Client: The target is pyruvate synthase subunit PorC from Methanothermobacter thermautotrophicus: MIEIRFHGRGGQGAVTAAEILAKAAFEDGKYSQAFPFFGVERRGAPVMAFTRIDDSPVRRRYQVYNPDYVVVLDEGLVDVVDVFSGLKDDGVVVLNKSGDFQGGDVKVHTIDATGIALETLGRPIVNTVMLGAFAGVTGLVSIDSLIKIIKETFPGKIGEKNAEAARMAYEEIEKLRVNM

The starting binder is: DDDDLDFIFIDFHRDKGGGKPKVVFILRNSRDSPEAKRYLADVKDRMARRYGLDPDDIEIEDEDDD

Consultant: All structures and binding outcomes here are computational predictions, and none has been measured.

Client: Binder Arg50, in the helix, touches target Glu152 and Thr153, hydrogen-bonding to the former's backbone. Would R50Y make the complex more or less stable?

Consultant: About equally stable, by prediction, so the parent sequence stays. Tyrosine keeps only the Glu152 contact, suggesting the hydrogen bond is dispensable.

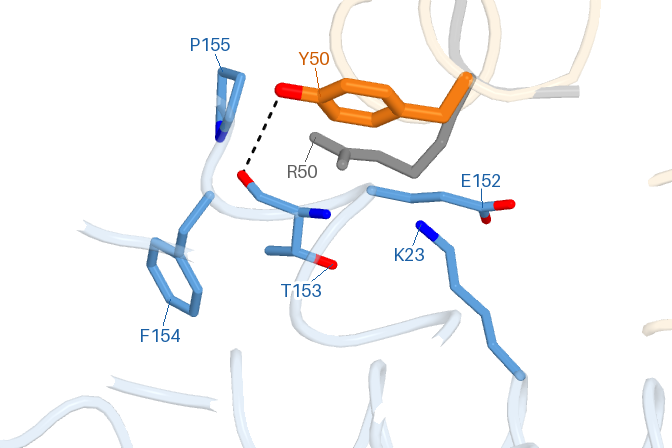
R50Y near target Glu152 and Thr153, with old side chains gray, new ones orange and target residues blue. Only one of the repeated predictions is pictured each time, with dashes for its possible hydrogen bonds; the text counts only contacts that most of the models share.

Client: Binder Ile10, in the first strand, touches target Glu19 and pairs backbones with Ala34. Would I10F, with R50K in the helix, tighten or loosen the grip?

Consultant: Loosen it greatly, the prediction says, leaving no reliable bound arrangement. A ring may crowd the strand pairing, though the lysine's share is unknown.

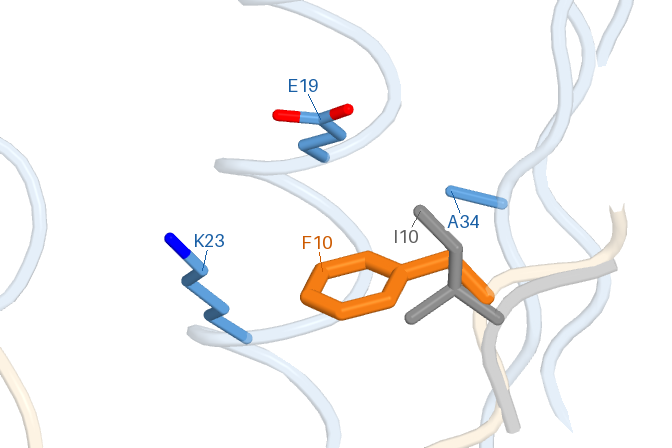
I10F near target Glu19 and Ala34.

Client: Binder Phe9 lies against target Gln33, Phe35, Arg61 and Tyr62, while binder Arg28 hydrogen-bonds to Arg61's backbone. Is binding better with F9M and R28A?

Consultant: No, it is predicted to be far worse, with no convincing placement. Flexible methionine may replace the flat ring poorly, and alanine cannot supply arginine's hydrogen bond. Either could matter.

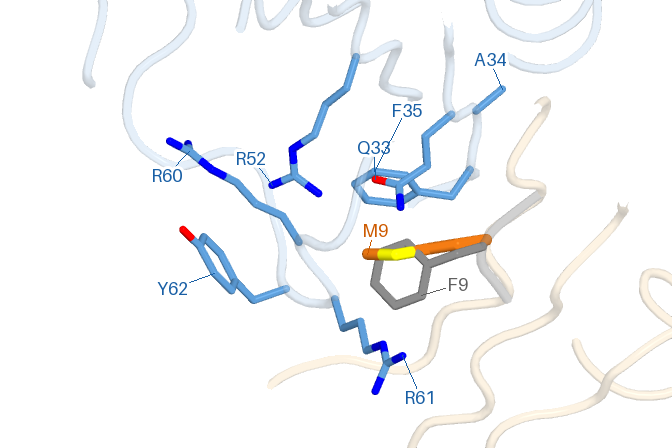
F9M near target Gln33, Phe35, Arg61 and Tyr62.

Client: Binder Asp11 hydrogen-bonds to target Gln33 and forms a salt bridge with Arg61; binder His13 grazes target Phe26 and Tyr31. How would a variant carrying D11N and H13E fare?

Consultant: Likely better in the model, and it becomes the parent sequence. Asn11 gives up the salt bridge but still bonds to Gln33, rests against it and adds a hydrogen bond to target Val58's backbone. Glu13 settles against Tyr31. An amide can donate hydrogen bonds where a carboxylate cannot, which may help, though neither substitution is isolated.

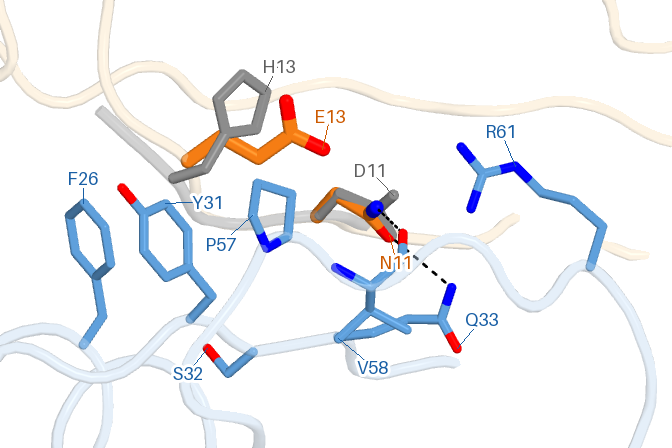
D11N and H13E near target Tyr31, Gln33, Val58 and Arg61.

Client: Binder Ile8 touches target Phe38, and binder Arg14 meets target Phe26's ring and backbone. Do I8Q and R14F leave the target more firmly bound?

Consultant: No, far less firmly, as computed, and the binder's position becomes uncertain. Glutamine puts a polar group against a hydrophobic ring, while phenylalanine cannot make arginine's hydrogen bond; both may cost something.

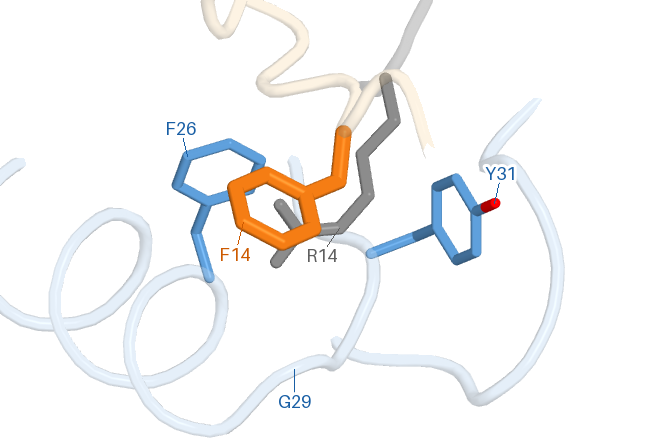
R14F near target Phe26 and Tyr31.

Client: Binder Ile26, in the second strand, rests against target Arg61. Which way does affinity move with I26Q?

Consultant: Downward, by prediction. Gln26 still touches Arg61, but binder Asn11 loses its packing against target Gln33 and its bond to Val58. Isoleucine's branched, nonpolar side chain probably steadies this region.

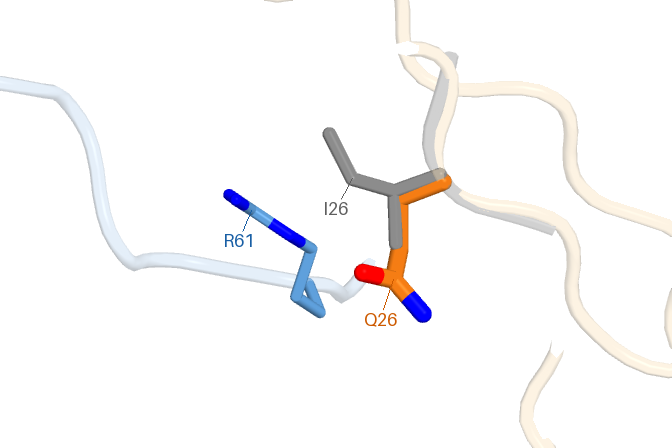
I26Q beside target Arg61.

Client: Binder Glu13 touches target Tyr31. From the helix, binder Tyr39 contacts target Val15, Pro36 and Phe38 and hydrogen-bonds to Glu19. Would E13L with Y39N make the complex more or less stable?

Consultant: Much less stable in the model, with no dependable binding position. Asparagine is probably too short and polar to fill tyrosine's place, although leucine could contribute.

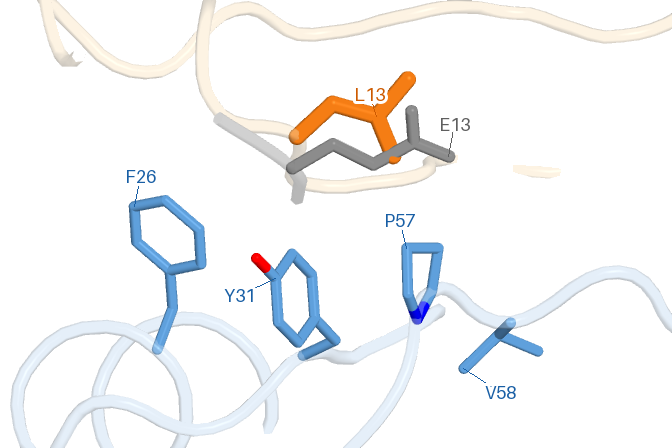
E13L near target Phe26 and Tyr31.

Client: At those same positions, would E13K and Y39F tighten or loosen the grip?

Consultant: The predicted grip loosens sharply. Phe39 keeps the nonpolar contacts but loses the bond to target Glu19, Lys13 only skims target Phe26 and Tyr31, and binder Glu35 loses contact with target Phe38 and Gly39. Tyrosine's hydroxyl may anchor the helix, but the lysine clouds that inference.

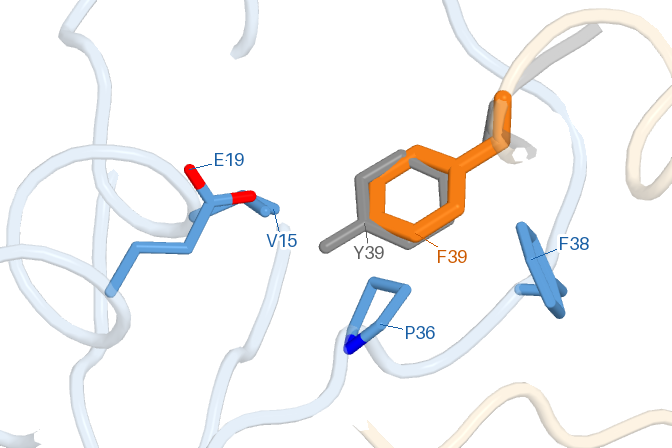
Y39F near target Val15, Glu19, Pro36 and Phe38.

Client: Back to binder Phe9, in its partly aromatic patch, and Arg28, bonded to target Arg61's backbone. Is binding better with F9D and R28F?

Consultant: No, far worse by prediction, with no trustworthy complex. Aspartate puts a charge where a ring was packed, and phenylalanine cannot replace the hydrogen bond. Again, the two effects cannot be separated.

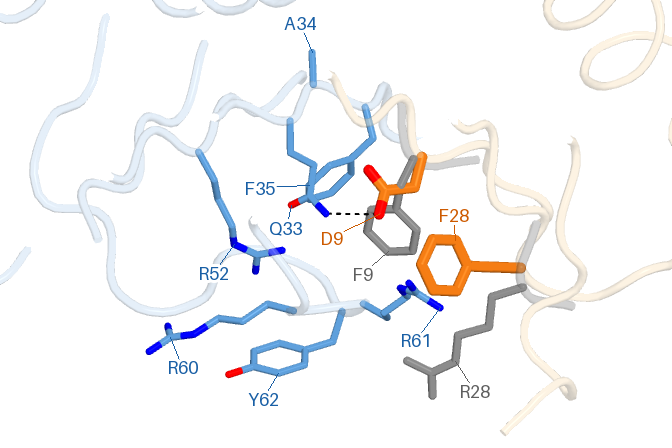
F9D and R28F near target Phe35, Arg61 and Tyr62.

Client: Binder Ile8 leans on target Phe38. How would I8V fare against the parent sequence?

Consultant: Likely better, according to the model, and Val8 is carried forward. It still touches Phe38, so the contacts don't explain the gain. Valine remains nonpolar and suited to a strand, and its smaller size may fit more comfortably.

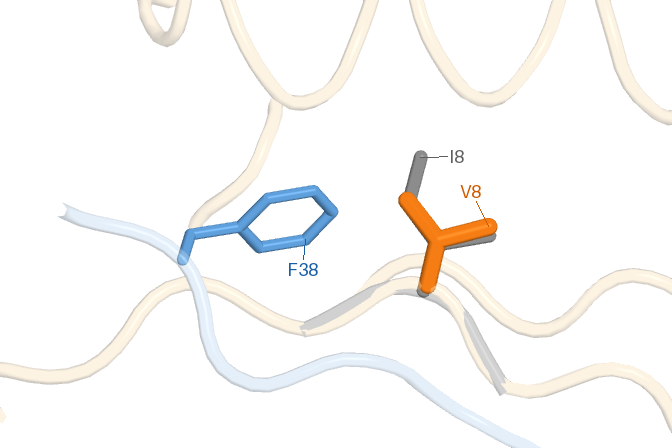
I8V beside target Phe38.

Client: Binder Glu13 now only brushes target Phe26, Tyr31, Pro57 and Val58, and binder Pro21, in the second strand, touches Phe26. Do E13I and P21Q leave the target more firmly bound?

Consultant: Yes, more firmly, as predicted, and both join the parent sequence. Ile13 sits against Tyr31, while Gln21 keeps the Phe26 contact and reaches target Lys23, touching it and forming a hydrogen bond. Nonpolar packing and the amide's reach could each help.

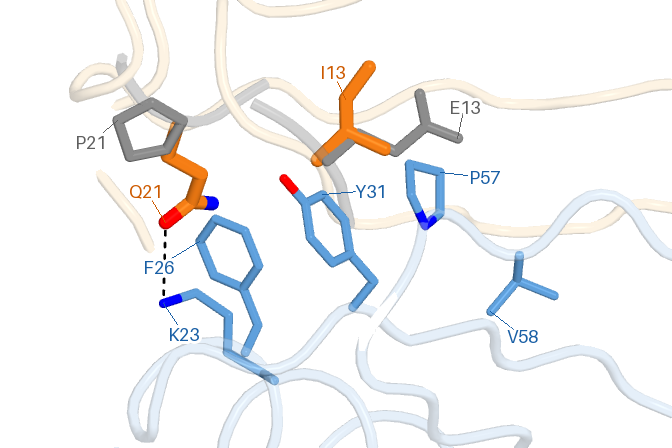
P21Q and E13I near target Lys23, Phe26 and Tyr31.

Client: Take that Gln21, bonded to target Lys23, and binder Ile10, against target Glu19. Which way does affinity move with I10V and Q21N?

Consultant: The computed affinity moves downward. Val10 keeps its backbone pairing with target Ala34 but loses Glu19, as does binder Met47. Asn21 keeps target Phe26 but loses Lys23. Each side chain is a carbon shorter, apparently too short to reach.

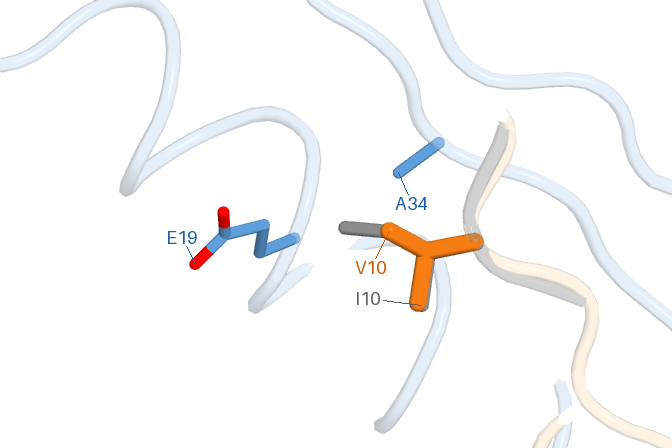
I10V near target Glu19 and Ala34.

Client: Binder Tyr39 hydrogen-bonds to target Glu19, and binder Arg46 forms a salt bridge with it. Would Y39H and R46Q make the complex more or less stable?

Consultant: Far less stable, by prediction, and no clear docking emerges. Histidine is shorter than tyrosine and glutamine lacks arginine's charge, so both links to Glu19 may suffer.

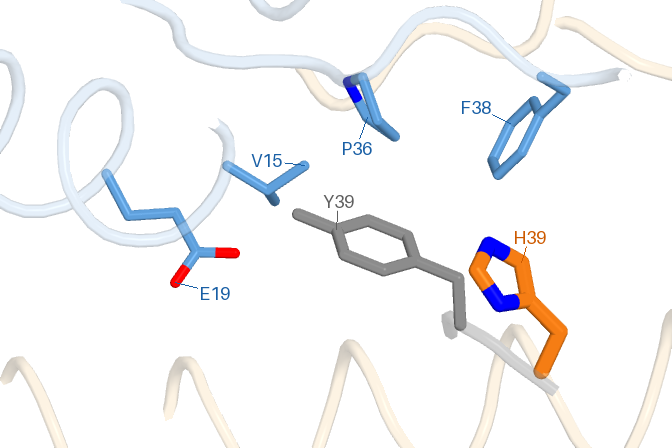
Y39H overlaid on the parent's bound position, near target Val15, Glu19, Pro36 and Phe38.

Client: Binder Leu5, in the opening loop, touches target Phe37. Would L5R tighten or loosen the grip?

Consultant: Likely neither, in the model, so leucine stays. Arg5 keeps that contact and adds a hydrogen bond to target Phe38's backbone. An exposed bond may gain little over bonding to water.

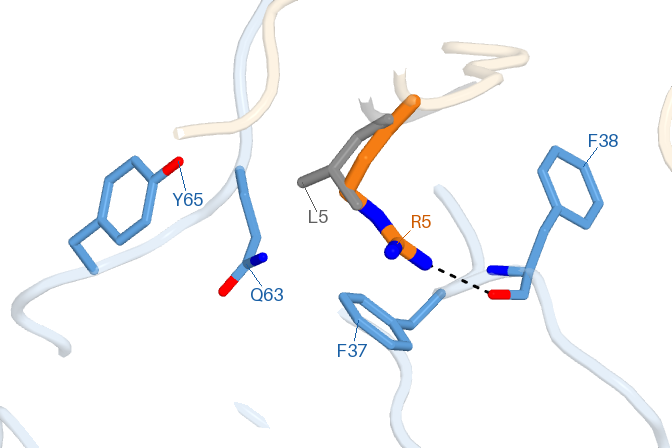
L5R near target Phe37 and Phe38.

Client: Binder Asn11 bonds to target Gln33 and Val58, and binder Tyr39 to target Glu19. Is binding better with N11W and Y39L?

Consultant: No, the predicted binding is much worse, with no credible arrangement. Tryptophan may be too bulky for asparagine's polar niche, and leucine offers neither ring nor hydroxyl.

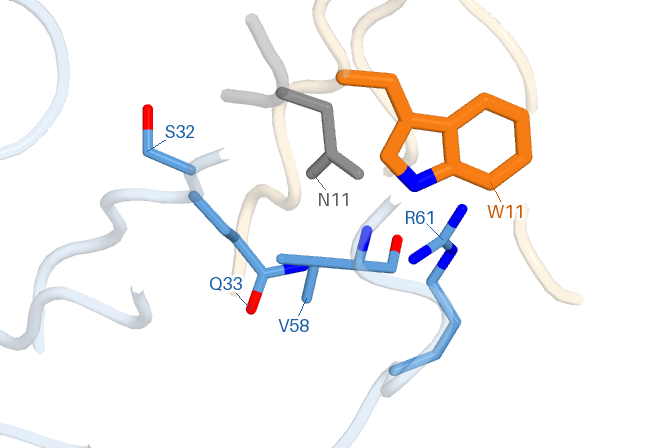
N11W overlaid on the parent's bound position, near target Gln33, Val58 and Arg61.

Client: Binder Phe12 lies against target Ala22, Lys23 and Phe26 and pairs backbones with Ser32. How would F12Y fare alongside Y39D, replacing the tyrosine bonded to target Glu19?

Consultant: Likely far worse; the model cannot place the binder with confidence. Aspartate could repel Glu19 while forfeiting the ring's packing. Tyr12's hydroxyl might also fit badly, but its effect is unresolved.

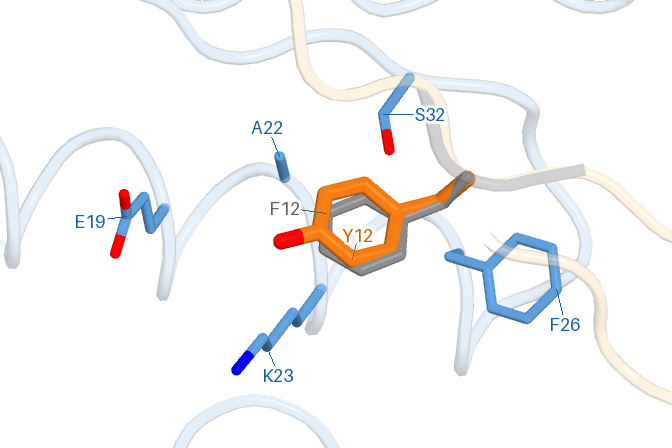
F12Y near target Ala22, Lys23 and Phe26.

Client: Binder Glu63, in the tail, forms a salt bridge with target Arg61. Does E63Q, with F12M at the ring beside target Phe26, leave the target more firmly bound?

Consultant: No, far less firmly, as computed. Met12 keeps phenylalanine's contacts, while Gln63 touches Arg61 without the salt bridge. Binder Met47 loses target Glu19, although binder Arg50 gains a bond to target Thr153's backbone. The lost charge, or a looser fit without the ring, could be responsible.

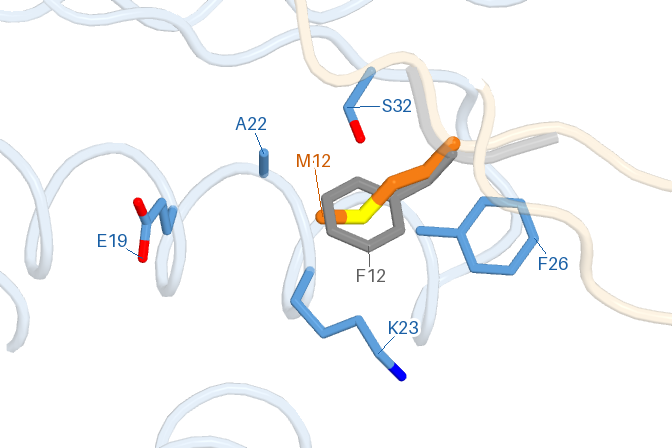
F12M near target Ala22, Lys23, Phe26 and Ser32.

Client: Which design comes out best overall?

Consultant: The one carrying I8V, D11N, H13I and P21Q, predicted to bind far better than the start: DDDDLDFVFINFIRDKGGGKQKVVFILRNSRDSPEAKRYLADVKDRMARRYGLDPDDIEIEDEDDD

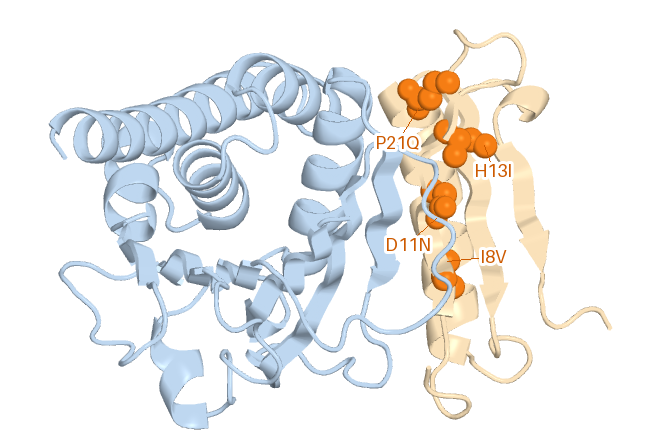
The final complex, with the target pale blue, the binder pale orange and side chains that differ from the start as orange spheres.

Client: What does this target want from a binder?

Consultant: The predictions favor a strand pairing with target Ser32 and Ala34. Along it, they favor small, nonpolar Val8 against target Phe38, rings at binder positions 9 and 12, Ile10 reaching target Glu19, Asn11 bonding to target Gln33 and Val58, and Ile13 against target Tyr31.

Around that strand, they favor Gln21 reaching target Lys23; Ile26, Arg28 and Glu63 around target Arg61; and Tyr39 and Arg46 engaging target Glu19. Binder positions 5 and 50 appear more tolerant.

They disfavor glutamine at binder position 26, shortening positions 10 and 21 together, and every variant that replaces Phe9, Phe12 or Tyr39. Only the preferences for Val8 and Ile26 are isolated by single substitutions; the rest are inferred from paired changes and modelled contacts.